User: The target is a bacterial cytidyltransferase.
Target sequence: MFNINQPTVQMMGRYQPWHGGHRELFKQAMKRTGQIAIFVRNMPVNNDNPLKFEEVAEIITEDLTKHNFTIDKDYVIMQVPNIVDITYGRDVGYSITLERLPDEIENISATAIRELWKKEKLKMS
Starting antibody Fv: VH: QVQLQQSGAELARPGASVKLSCKASGYISTLSATQWLKQRPGQGLEWIGAIFTGSGSTKFTQKFKDKATLTADKSSTTAYMQLSSLASEDSAVYYCARTNLRVYALQYWGQGTTLTVSS VL: QAVVTQESALTTSPGETVTLTCRSSTGAVTDDYYVNWVQEKPDHLFTGLIGGSGKRVPGVPARFSGSLIGDKAALIITGAQTEDEAIYFCALRPIFHYVFGGGTKLTVL

The predicted pose of the binder on its target:
Amino acid sequence: MFNINQPTVQMMGRYQPWHGGHRELFKQAMKRTGQIAIFVRNMPVNNDNPLKFEEVAEIITEDLTKHNFTIDKDYVIMQVPNIVDITYGRDVGYSITLERLPDEIENISATAIRELWKKEKLKMS
Amino acid sequence: QVQLQQSGAELARPGASVKLSCKASGYISTLSATQWLKQRPGQGLEWIGAIFTGSGSTKFTQKFKDKATLTADKSSTTAYMQLSSLASEDSAVYYCARTNLRVYALQYWGQGTTLTVSS
Amino acid sequence: QAVVTQESALTTSPGETVTLTCRSSTGAVTDDYYVNWVQEKPDHLFTGLIGGSGKRVPGVPARFSGSLIGDKAALIITGAQTEDEAIYFCALRPIFHYVFGGGTKLTVL
């Protein structure tokens, strides 16, 4: 069970959509704390952000379930404002970690996925 | 342990509207949508659309976007589907279903509501 | 307009392995279609069997499994039981809506 009192890694992003690159970051973060809070930045729906929050959450949940992670146990998903800056003071009790992934994973692109979706929608309509 | 209880059978005349309900008992995440489906006699299932309990956000097939209206009452955990301008082809059994997010499956189904449209 | 096609009927015997298939008119069924399998028993009793993750719904017997075989999705019942006589629907979820197949009536004799 996800425990609000335990150490947790925060992941934050638009996830338009979530993809294998985000899943690899999730896996690395799981090694640090054993639980993750996924913050989905709220964006207006447009060409660069075609998904509503619930659709973002569906993709994350289905992908992580396929990879043996369980919602409300290993992670939670939260809608947050469009956060663009992280301000902190002296002596904070947290870290900000940059993860570097292998090049083939780093090349996964949400933009490319969205372009494929536009093609599929045109074929299906 | 989730159960979906749908409203009782409806008899309606052509041109009328009806409002069907689907009440959930037990905990279901607000990230799970309530799906609505239609089954005509001797036919398979046809997906109408869905509503997300938390936001009230909806989606529909093109066929149903002018036929069905989906709403939800978060406080009573009840989803509603209103069908308008009823015709004989609207006679069917209507189901609600919800996703178990832990396996991402349509696990939970209501018992169905039979709608009969006749003069 | 995607059309999802299933066998209309299949007959098997207790103890046999039977495979139900699900094909899309738009091309090969891939992991991105998030295939669900649903069982309908008499008196319109619907239950989910397999989710889009490929996992069994809790309480579903281990004899049920879902997979991709060639360009189709498949529901495999390993060692069919008489109680498995039912109608089985597959549903694909391209781009956040469901498209259901016509259902397969499985008879177990």
């Amino acid at each position: 069970m996800f425990n609000i009192n335990q150490p947790t890694v925060q992941m934050m992003g638009r996830y338009q959509p979530w993809h294998g690159g985000h899943r690899e970051l999730f896996k690395q973060a799981m090694k640090r704390t054993g639980q993750i809070a996924i913050f989905v930045r709220n964006m207006p729906v447009n060409n660069d952000n075609p998904l509503k929050f619930e659709e973002v959450a569906e993709i994350i949940t289905e992908d992580l379930t396929k990879h043996n992670f369980t919602i409300d146990k290993d992670y939670v998903i939260m809608q947050v404002p469009n956060i663009v800056d992280i301000t902190y003071g002296r002596d904070v009790g947290y870290s900000i970690t940059l993860e570097r992934l292998p090049d083939e994973i780093e090349n996964i692109s949400a933009t490319a996925i969205r372009e494929l979706w536009k093609k599929e929608k045109l074929k299906m309509s | 342990q989730v159960q979906l209880q749908q409203s009782g059978a409806e008899l309606a005349r052509p041109g009328a509207s009806v409002k069907l309900s689907c009440k959930a008992s037990g905990y279901i995440s607000t990230l799970s949508a309530t799906q609505w489906l239609k089954q005509r006699p001797g036919q398979g299932l046809e997906w109408i659309g869905a509503i997300f309990t938390g936001s009230g956000s909806t989606k529909f097939t093109q066929k149903f976007k002018d036929k069905a209206t989906l709403t939800a009452d978060k406080s009573s955990t009840t989803a509603y589907m209103q069908l308008s301008s009823l015709a004989s082809e609207d006679s069917a059994v209507y189901y609600c279903a919800r996703t178990n997010l832990r396996v991402y499956a349509l696990q939970y189904w209501g018992q169905g509501t039979t709608l009969t449209v006749s003069s | 307009q995607a059309v999802v096609t299933q066998e209309s009927a299949l007959t098997t015997s207790p103890g046999e392995t039977v495979t139900l298939t699900c094909r899309s008119s738009t091309g090969a069924v891939t992991d991105d279609y998030y295939v669900n399998w649903v069982q309908e028993k008499p008196d319109h009793l619907f239950t989910g069997l397999i989710g889009g993750s490929g996992k069994r719904v809790p309480g579903v017997p281990a004899r049920f499994s879902g997979s991709l075989i060639g360009d189709k999705a498949a529901l495999i019942i390993t060692g069919a039981q008489t109680e498995d006589e039912a109608i089985y629907f597959c549903a694909l979820r391209p781009i956040f809506h469901y498209v259901f197949g016509g259902g397969t009536k499985l008879t177990v004799l």

Expert: Every structure and binding outcome here is computed rather than measured.

User: Numbering each chain sequentially, what does heavy-chain tyrosine 104 to isoleucine do?

Expert: Predicted binding is about the same. In CDR-H3, Tyr104 hydrogen-bonds to target Glu58 and lies against Thr61 and Glu62. Isoleucine loses that bond but meets Glu62 and Thr65, perhaps an even trade. The starting design remains the incumbent.

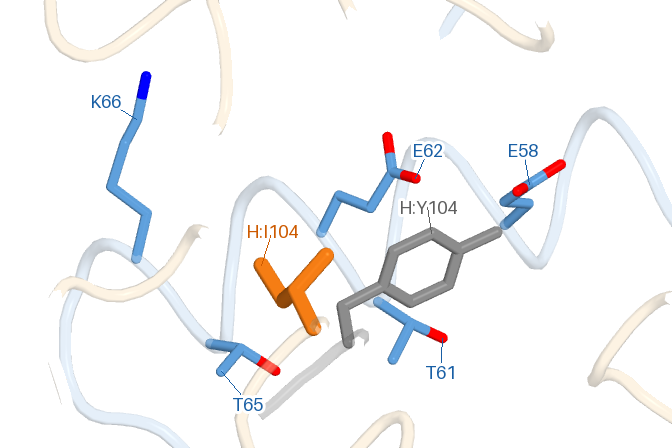
Heavy-chain tyrosine 104 to isoleucine near Glu58, Glu62 and Thr65, with the old side chain gray, the new orange and target residues blue. Each close-up shows one of several predicted models, with close polar atoms joined by dashes; the text follows the consensus of the predictions, so the two can differ.

User: What about heavy-chain valine 103 to threonine, with light-chain serine 53 to methionine and phenylalanine 96 to tyrosine?

Expert: This variant is less likely to bind, by the model. Val103 grazes target Thr65, Ser53 rests against it, and Phe96 covers target Leu51 and Ile59. A hydroxyl may suit that greasy patch poorly, but the variant has no reliable pose and no mutation is isolated.

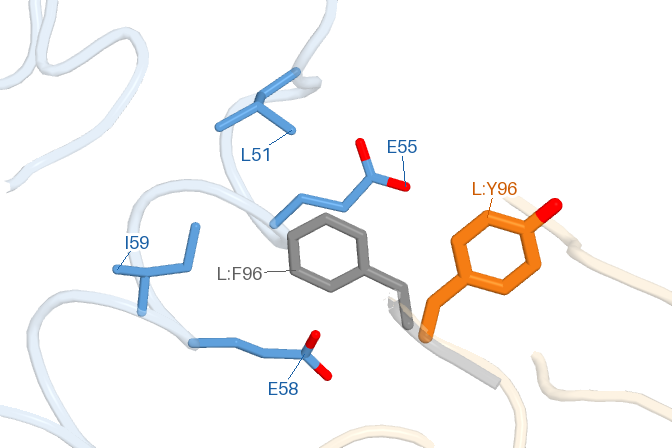
Light-chain phenylalanine 96 to tyrosine, overlaid on the incumbent's pose near target Leu51 and Ile59.

User: And heavy-chain serine 55 to lysine?

Expert: It is predicted to bind worse. Ser55 in CDR-H2 hydrogen-bonds to target Glu54. Lysine offers a complementary charge but may be too long for that close contact; its placement is uncertain.

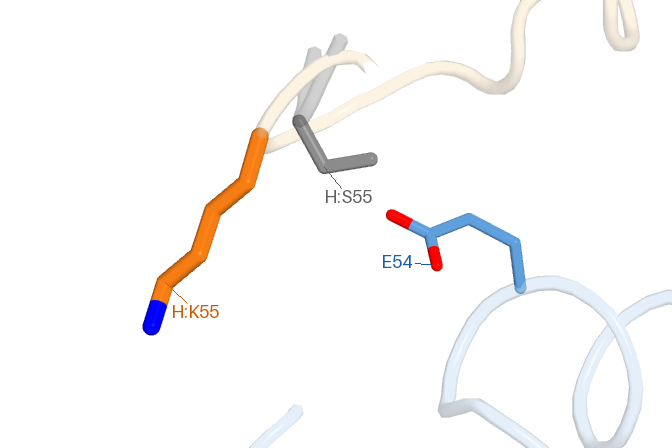
Heavy-chain serine 55 to lysine, overlaid on the incumbent's pose beside target Glu54.

User: How does heavy-chain leucine 31 to arginine fare?

Expert: The model makes binding less likely. Leu31 in CDR-H1 nestles against target Phe53 and Ala57. No dependable pose emerges with arginine, whose charge probably suits this nonpolar surface badly.

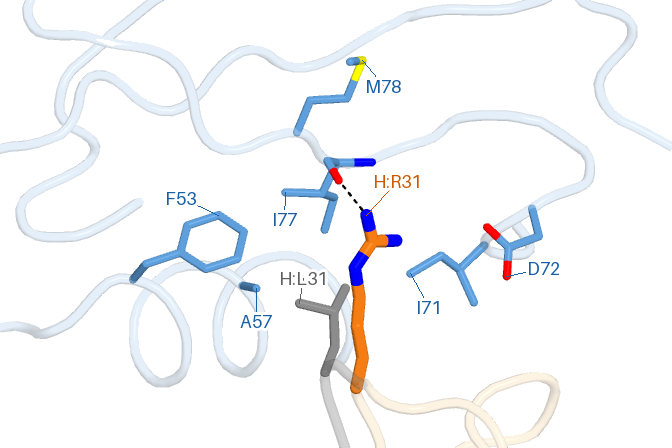
Heavy-chain leucine 31 to arginine near target Phe53 and Ala57.

User: Suppose the heavy chain takes phenylalanine 52 to lysine, serine 55 to histidine and serine 57 to proline.

Expert: Predicted binding worsens, and the pose becomes uncertain. Phe52 lies across target Glu54 and Glu58, while the serines hydrogen-bond to target Glu54 and Lys52. The ring and both hydroxyls go together, so their separate costs are unknown.

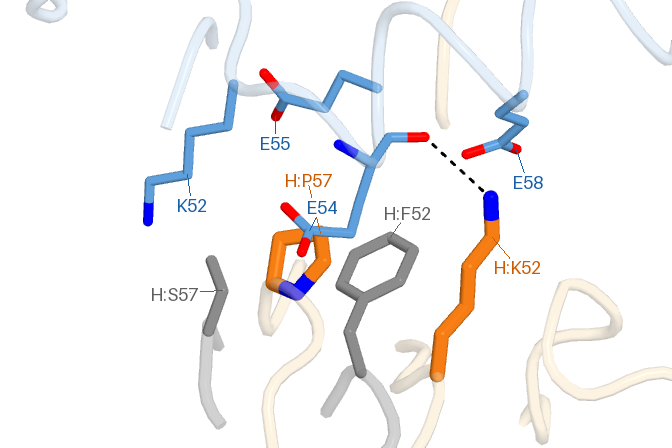
Heavy-chain phenylalanine 52 to lysine and serine 57 to proline near target Lys52, Glu54 and Glu58.

User: What of heavy-chain threonine 58 to leucine, leucine 101 to glutamine and valine 103 to alanine?

Expert: Together they are predicted to bind worse, with no trustworthy pose. Thr58 and Val103 only skim the target, whereas Leu101 contacts target Thr61 and bonds through its backbone to Thr65. Losing its nonpolar packing is one possible cause.

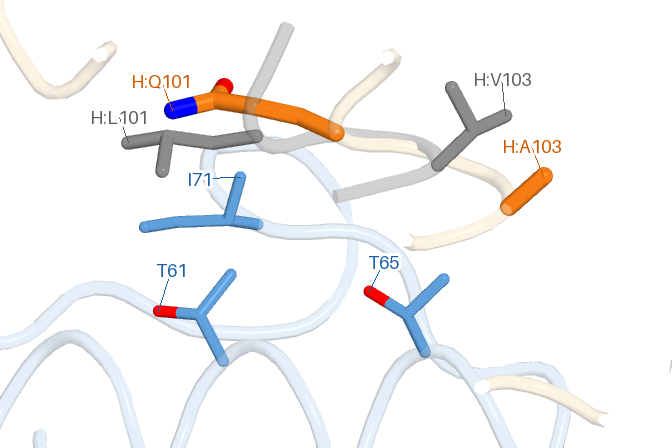
Heavy-chain leucine 101 to glutamine and valine 103 to alanine near target Thr61 and Thr65.

User: And heavy-chain arginine 102 to leucine?

Expert: Binding becomes less likely, by the model. Arg102 only brushes target Thr65, Thr70, Ile71 and Asp72, and leucine yields no settled pose. Such light contacts don't explain the result, though positive charge may help near this acidic surface.

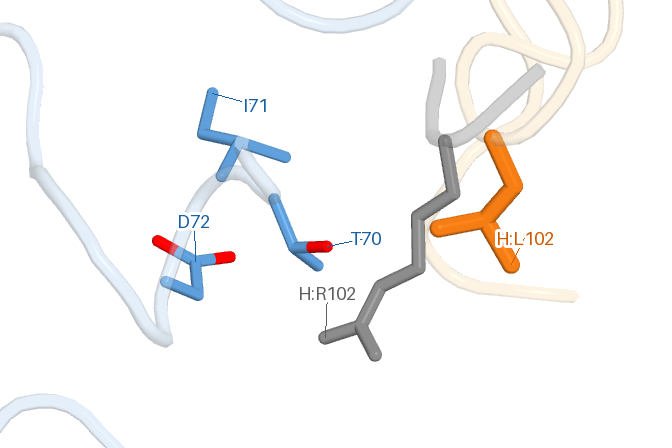
Heavy-chain arginine 102 to leucine near target Thr70, Ile71 and Asp72.

User: What happens with light-chain phenylalanine 96 to valine?

Expert: It is predicted to bind better and becomes the incumbent. This CDR-L3 position leaves target Leu51 and Ile59 for Glu55. Heavy-chain Thr58 gains a backbone hydrogen bond to target Lys52, while heavy-chain Leu31 and Leu101 lose contact with target Ala57 and Thr61, respectively. The smaller residue may let the loops resettle, but the contacts don't clearly explain the gain.

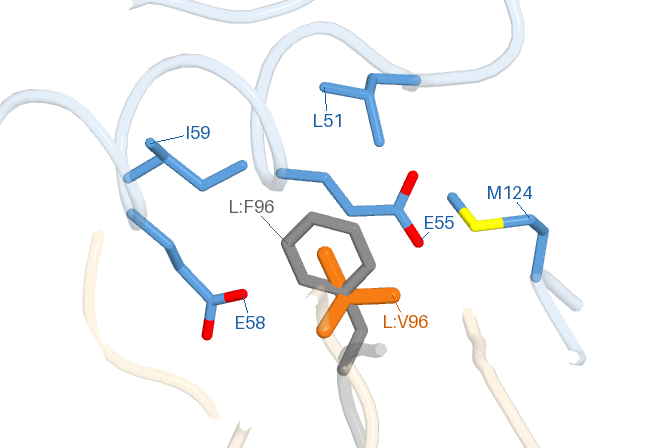
Light-chain phenylalanine 96 to valine near target Leu51, Glu55 and Ile59.

User: And light-chain isoleucine 95 to tryptophan?

Expert: The prediction is for worse binding. In the incumbent, Ile95 fits against target Trp117, Leu122 and Met124. Tryptophan is also hydrophobic but may be too bulky, and the model cannot place it reliably.

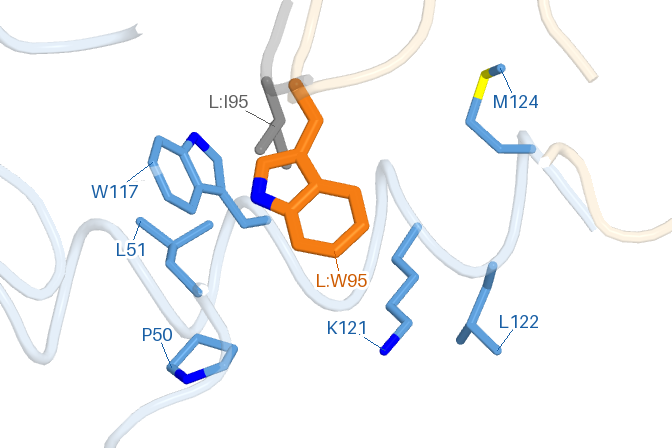
Light-chain isoleucine 95 to tryptophan near target Trp117, Leu122 and Met124.

User: How about light-chain tyrosine 34 to leucine?

Expert: This variant is more likely to bind, by the model, and takes over as incumbent. Tyr34 in CDR-L1 touches target Glu62; leucine also reaches Thr65 and Lys66, perhaps fitting the helix more closely. The pose shifts: heavy-chain Ser57 and Tyr104 gain hydrogen bonds to target Glu55 and Glu62, respectively, and heavy-chain Leu31 regains target Ala57. Some contacts go, including heavy-chain Thr58's new bond.

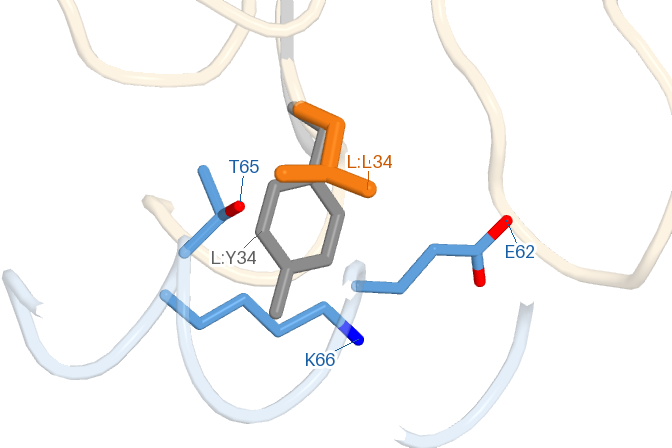
Light-chain tyrosine 34 to leucine near target Glu62, Thr65 and Lys66, with the old binder overlaid on the new pose.

User: What does light-chain arginine 93 to tyrosine do?

Expert: It is predicted to bind far worse. Arg93 in CDR-L3 forms salt bridges with target Glu58 and Glu62. Neutral tyrosine cannot replace them and gives no credible pose, suggesting that this charge anchors the interface.

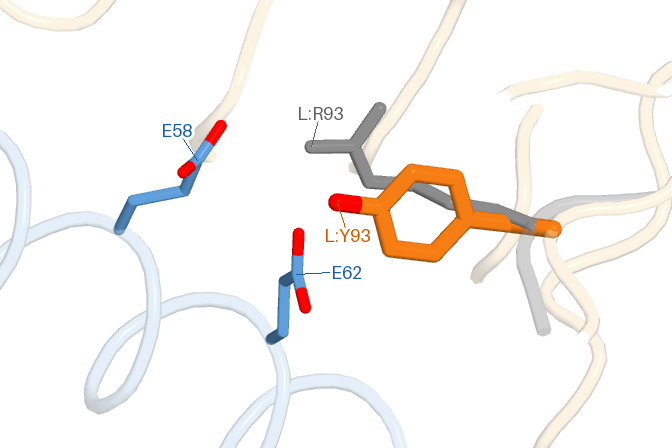
Light-chain arginine 93 to tyrosine, overlaid on the incumbent's pose near target Glu58 and Glu62.

User: What about heavy-chain threonine 99 to arginine, with light-chain proline 94 to glycine and valine 96 to phenylalanine?

Expert: Predicted binding improves, and all three mutations enter the incumbent. Thr99 has no steady contact, but arginine forms a salt bridge with target Glu58, while heavy-chain Lys59 switches from that glutamate to Glu55. Val96 by now only grazes target Met124; the restored phenylalanine covers it along with Leu51, Glu55, Glu58 and Ile59. Neither residue at 94 steadily touches the target. Charge pairing and fuller packing may both help, but no mutation can take sole credit.

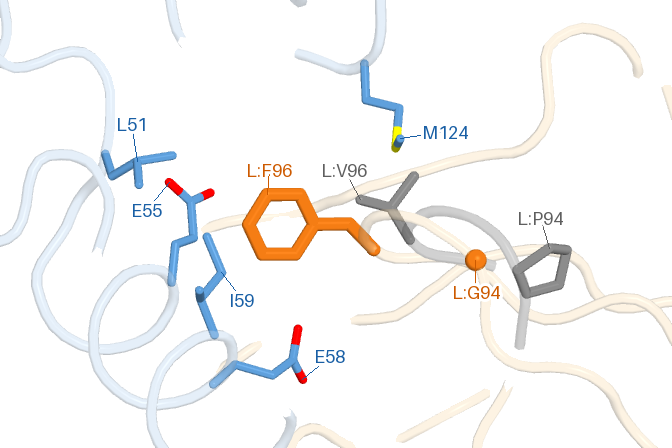
Light-chain valine 96 to phenylalanine and proline 94 to glycine, with target Leu51, Ile59 and Met124.

User: And heavy-chain phenylalanine 52 to glutamine?

Expert: By the model, it is less likely to bind. Glutamine still lies against target Glu54 and trades packing on Glu58 for a hydrogen bond. The ring's broad contact seems worth more.

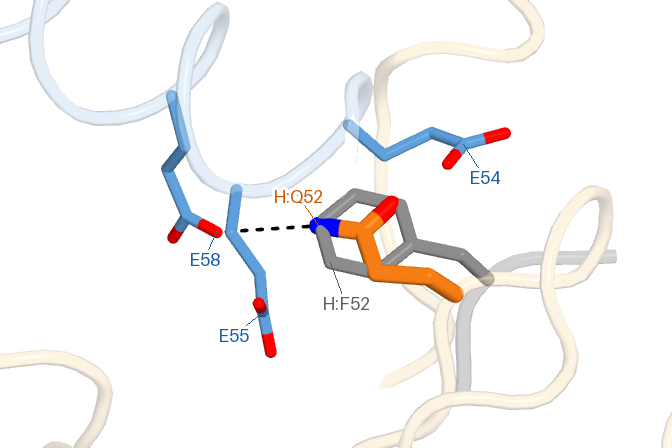
Heavy-chain phenylalanine 52 to glutamine near target Glu54 and Glu58.

User: Suppose the light chain takes tyrosine 33 to histidine, leucine 34 to phenylalanine and serine 53 to threonine.

Expert: That combination is predicted to bind worse. Position 33 makes no steady contact either way, and 53 loses its faint ones. Phe34 keeps target Glu62 and Lys66 but loses Thr65, and heavy-chain Ser55 and Ser57 each lose a hydrogen bond. A ring at 34 may fit less well, as with tyrosine, though this variant doesn't isolate it.

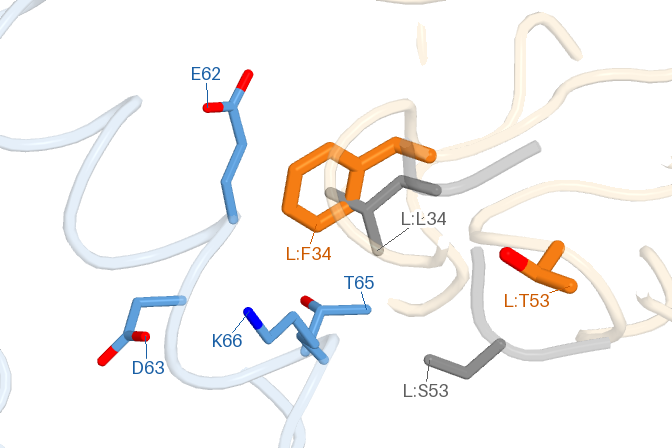
Light-chain leucine 34 to phenylalanine and serine 53 to threonine near target Glu62, Thr65 and Lys66.

User: What of heavy-chain leucine 101 to valine, with light-chain serine 53 to glutamate and phenylalanine 96 to aspartate?

Expert: Binding is far less likely, by the model, and the pose is unresolved. Leu101 and Ser53 make only glancing contacts in the incumbent. Aspartate replaces a well-packed ring with negative charge near target Glu55 and Glu58, a plausible cause, although the other mutations may contribute.

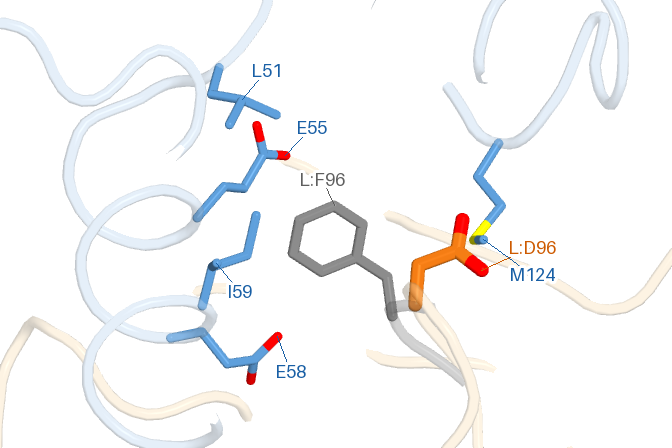
Light-chain phenylalanine 96 to aspartate, overlaid on the incumbent's pose near target Leu51, Glu55 and Glu58.

User: Which design comes out best?

Expert: The incumbent, carrying heavy-chain Arg99 and light-chain Leu34 and Gly94, is predicted to bind far better than the start, with a moderately confident interface.
Final sequence: VH: QVQLQQSGAELARPGASVKLSCKASGYISTLSATQWLKQRPGQGLEWIGAIFTGSGSTKFTQKFKDKATLTADKSSTTAYMQLSSLASEDSAVYYCARRNLRVYALQYWGQGTTLTVSS VL: QAVVTQESALTTSPGETVTLTCRSSTGAVTDDYLVNWVQEKPDHLFTGLIGGSGKRVPGVPARFSGSLIGDKAALIITGAQTEDEAIYFCALRGIFHYVFGGGTKLTVL

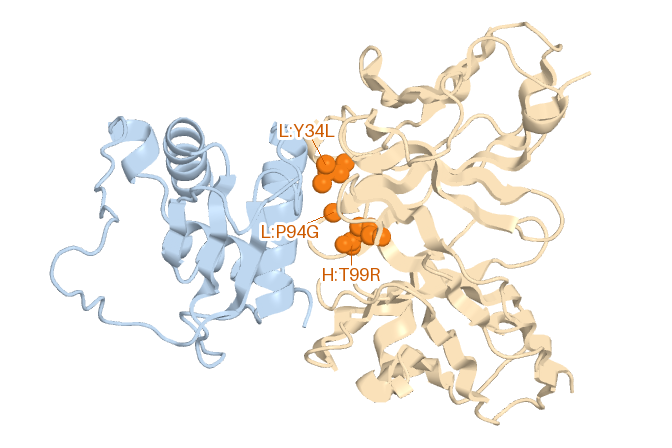
The final complex, with the target pale blue, the binder pale orange and side chains differing from the start as orange spheres.

User: What does this target want from a binder?

Expert: The predictions favor positive charges facing its acidic helix: light-chain Arg93 at target Glu58 and Glu62, heavy-chain Arg99 at Glu58, and heavy-chain Lys59 at Glu55. Small hydroxyl residues at heavy-chain 55 and 57 supply hydrogen bonds to target Glu54 and Glu55.

They also favor fitted nonpolar side chains: heavy-chain Leu31 on target Phe53 and Ala57, heavy-chain Phe52 across target Glu54 and Glu58, and leucine rather than a ring at light-chain 34. Light-chain 96 takes valine or phenylalanine, depending on its surroundings, and heavy-chain 104 tolerates isoleucine in the starting design.

The predictions argue against removing light-chain Arg93 or heavy-chain Arg102, putting long cations at heavy-chain 31 or 55, replacing heavy-chain Phe52 with a polar residue, or enlarging light-chain Ile95 to tryptophan. More tentatively, they disfavor adding acids near the target's glutamates.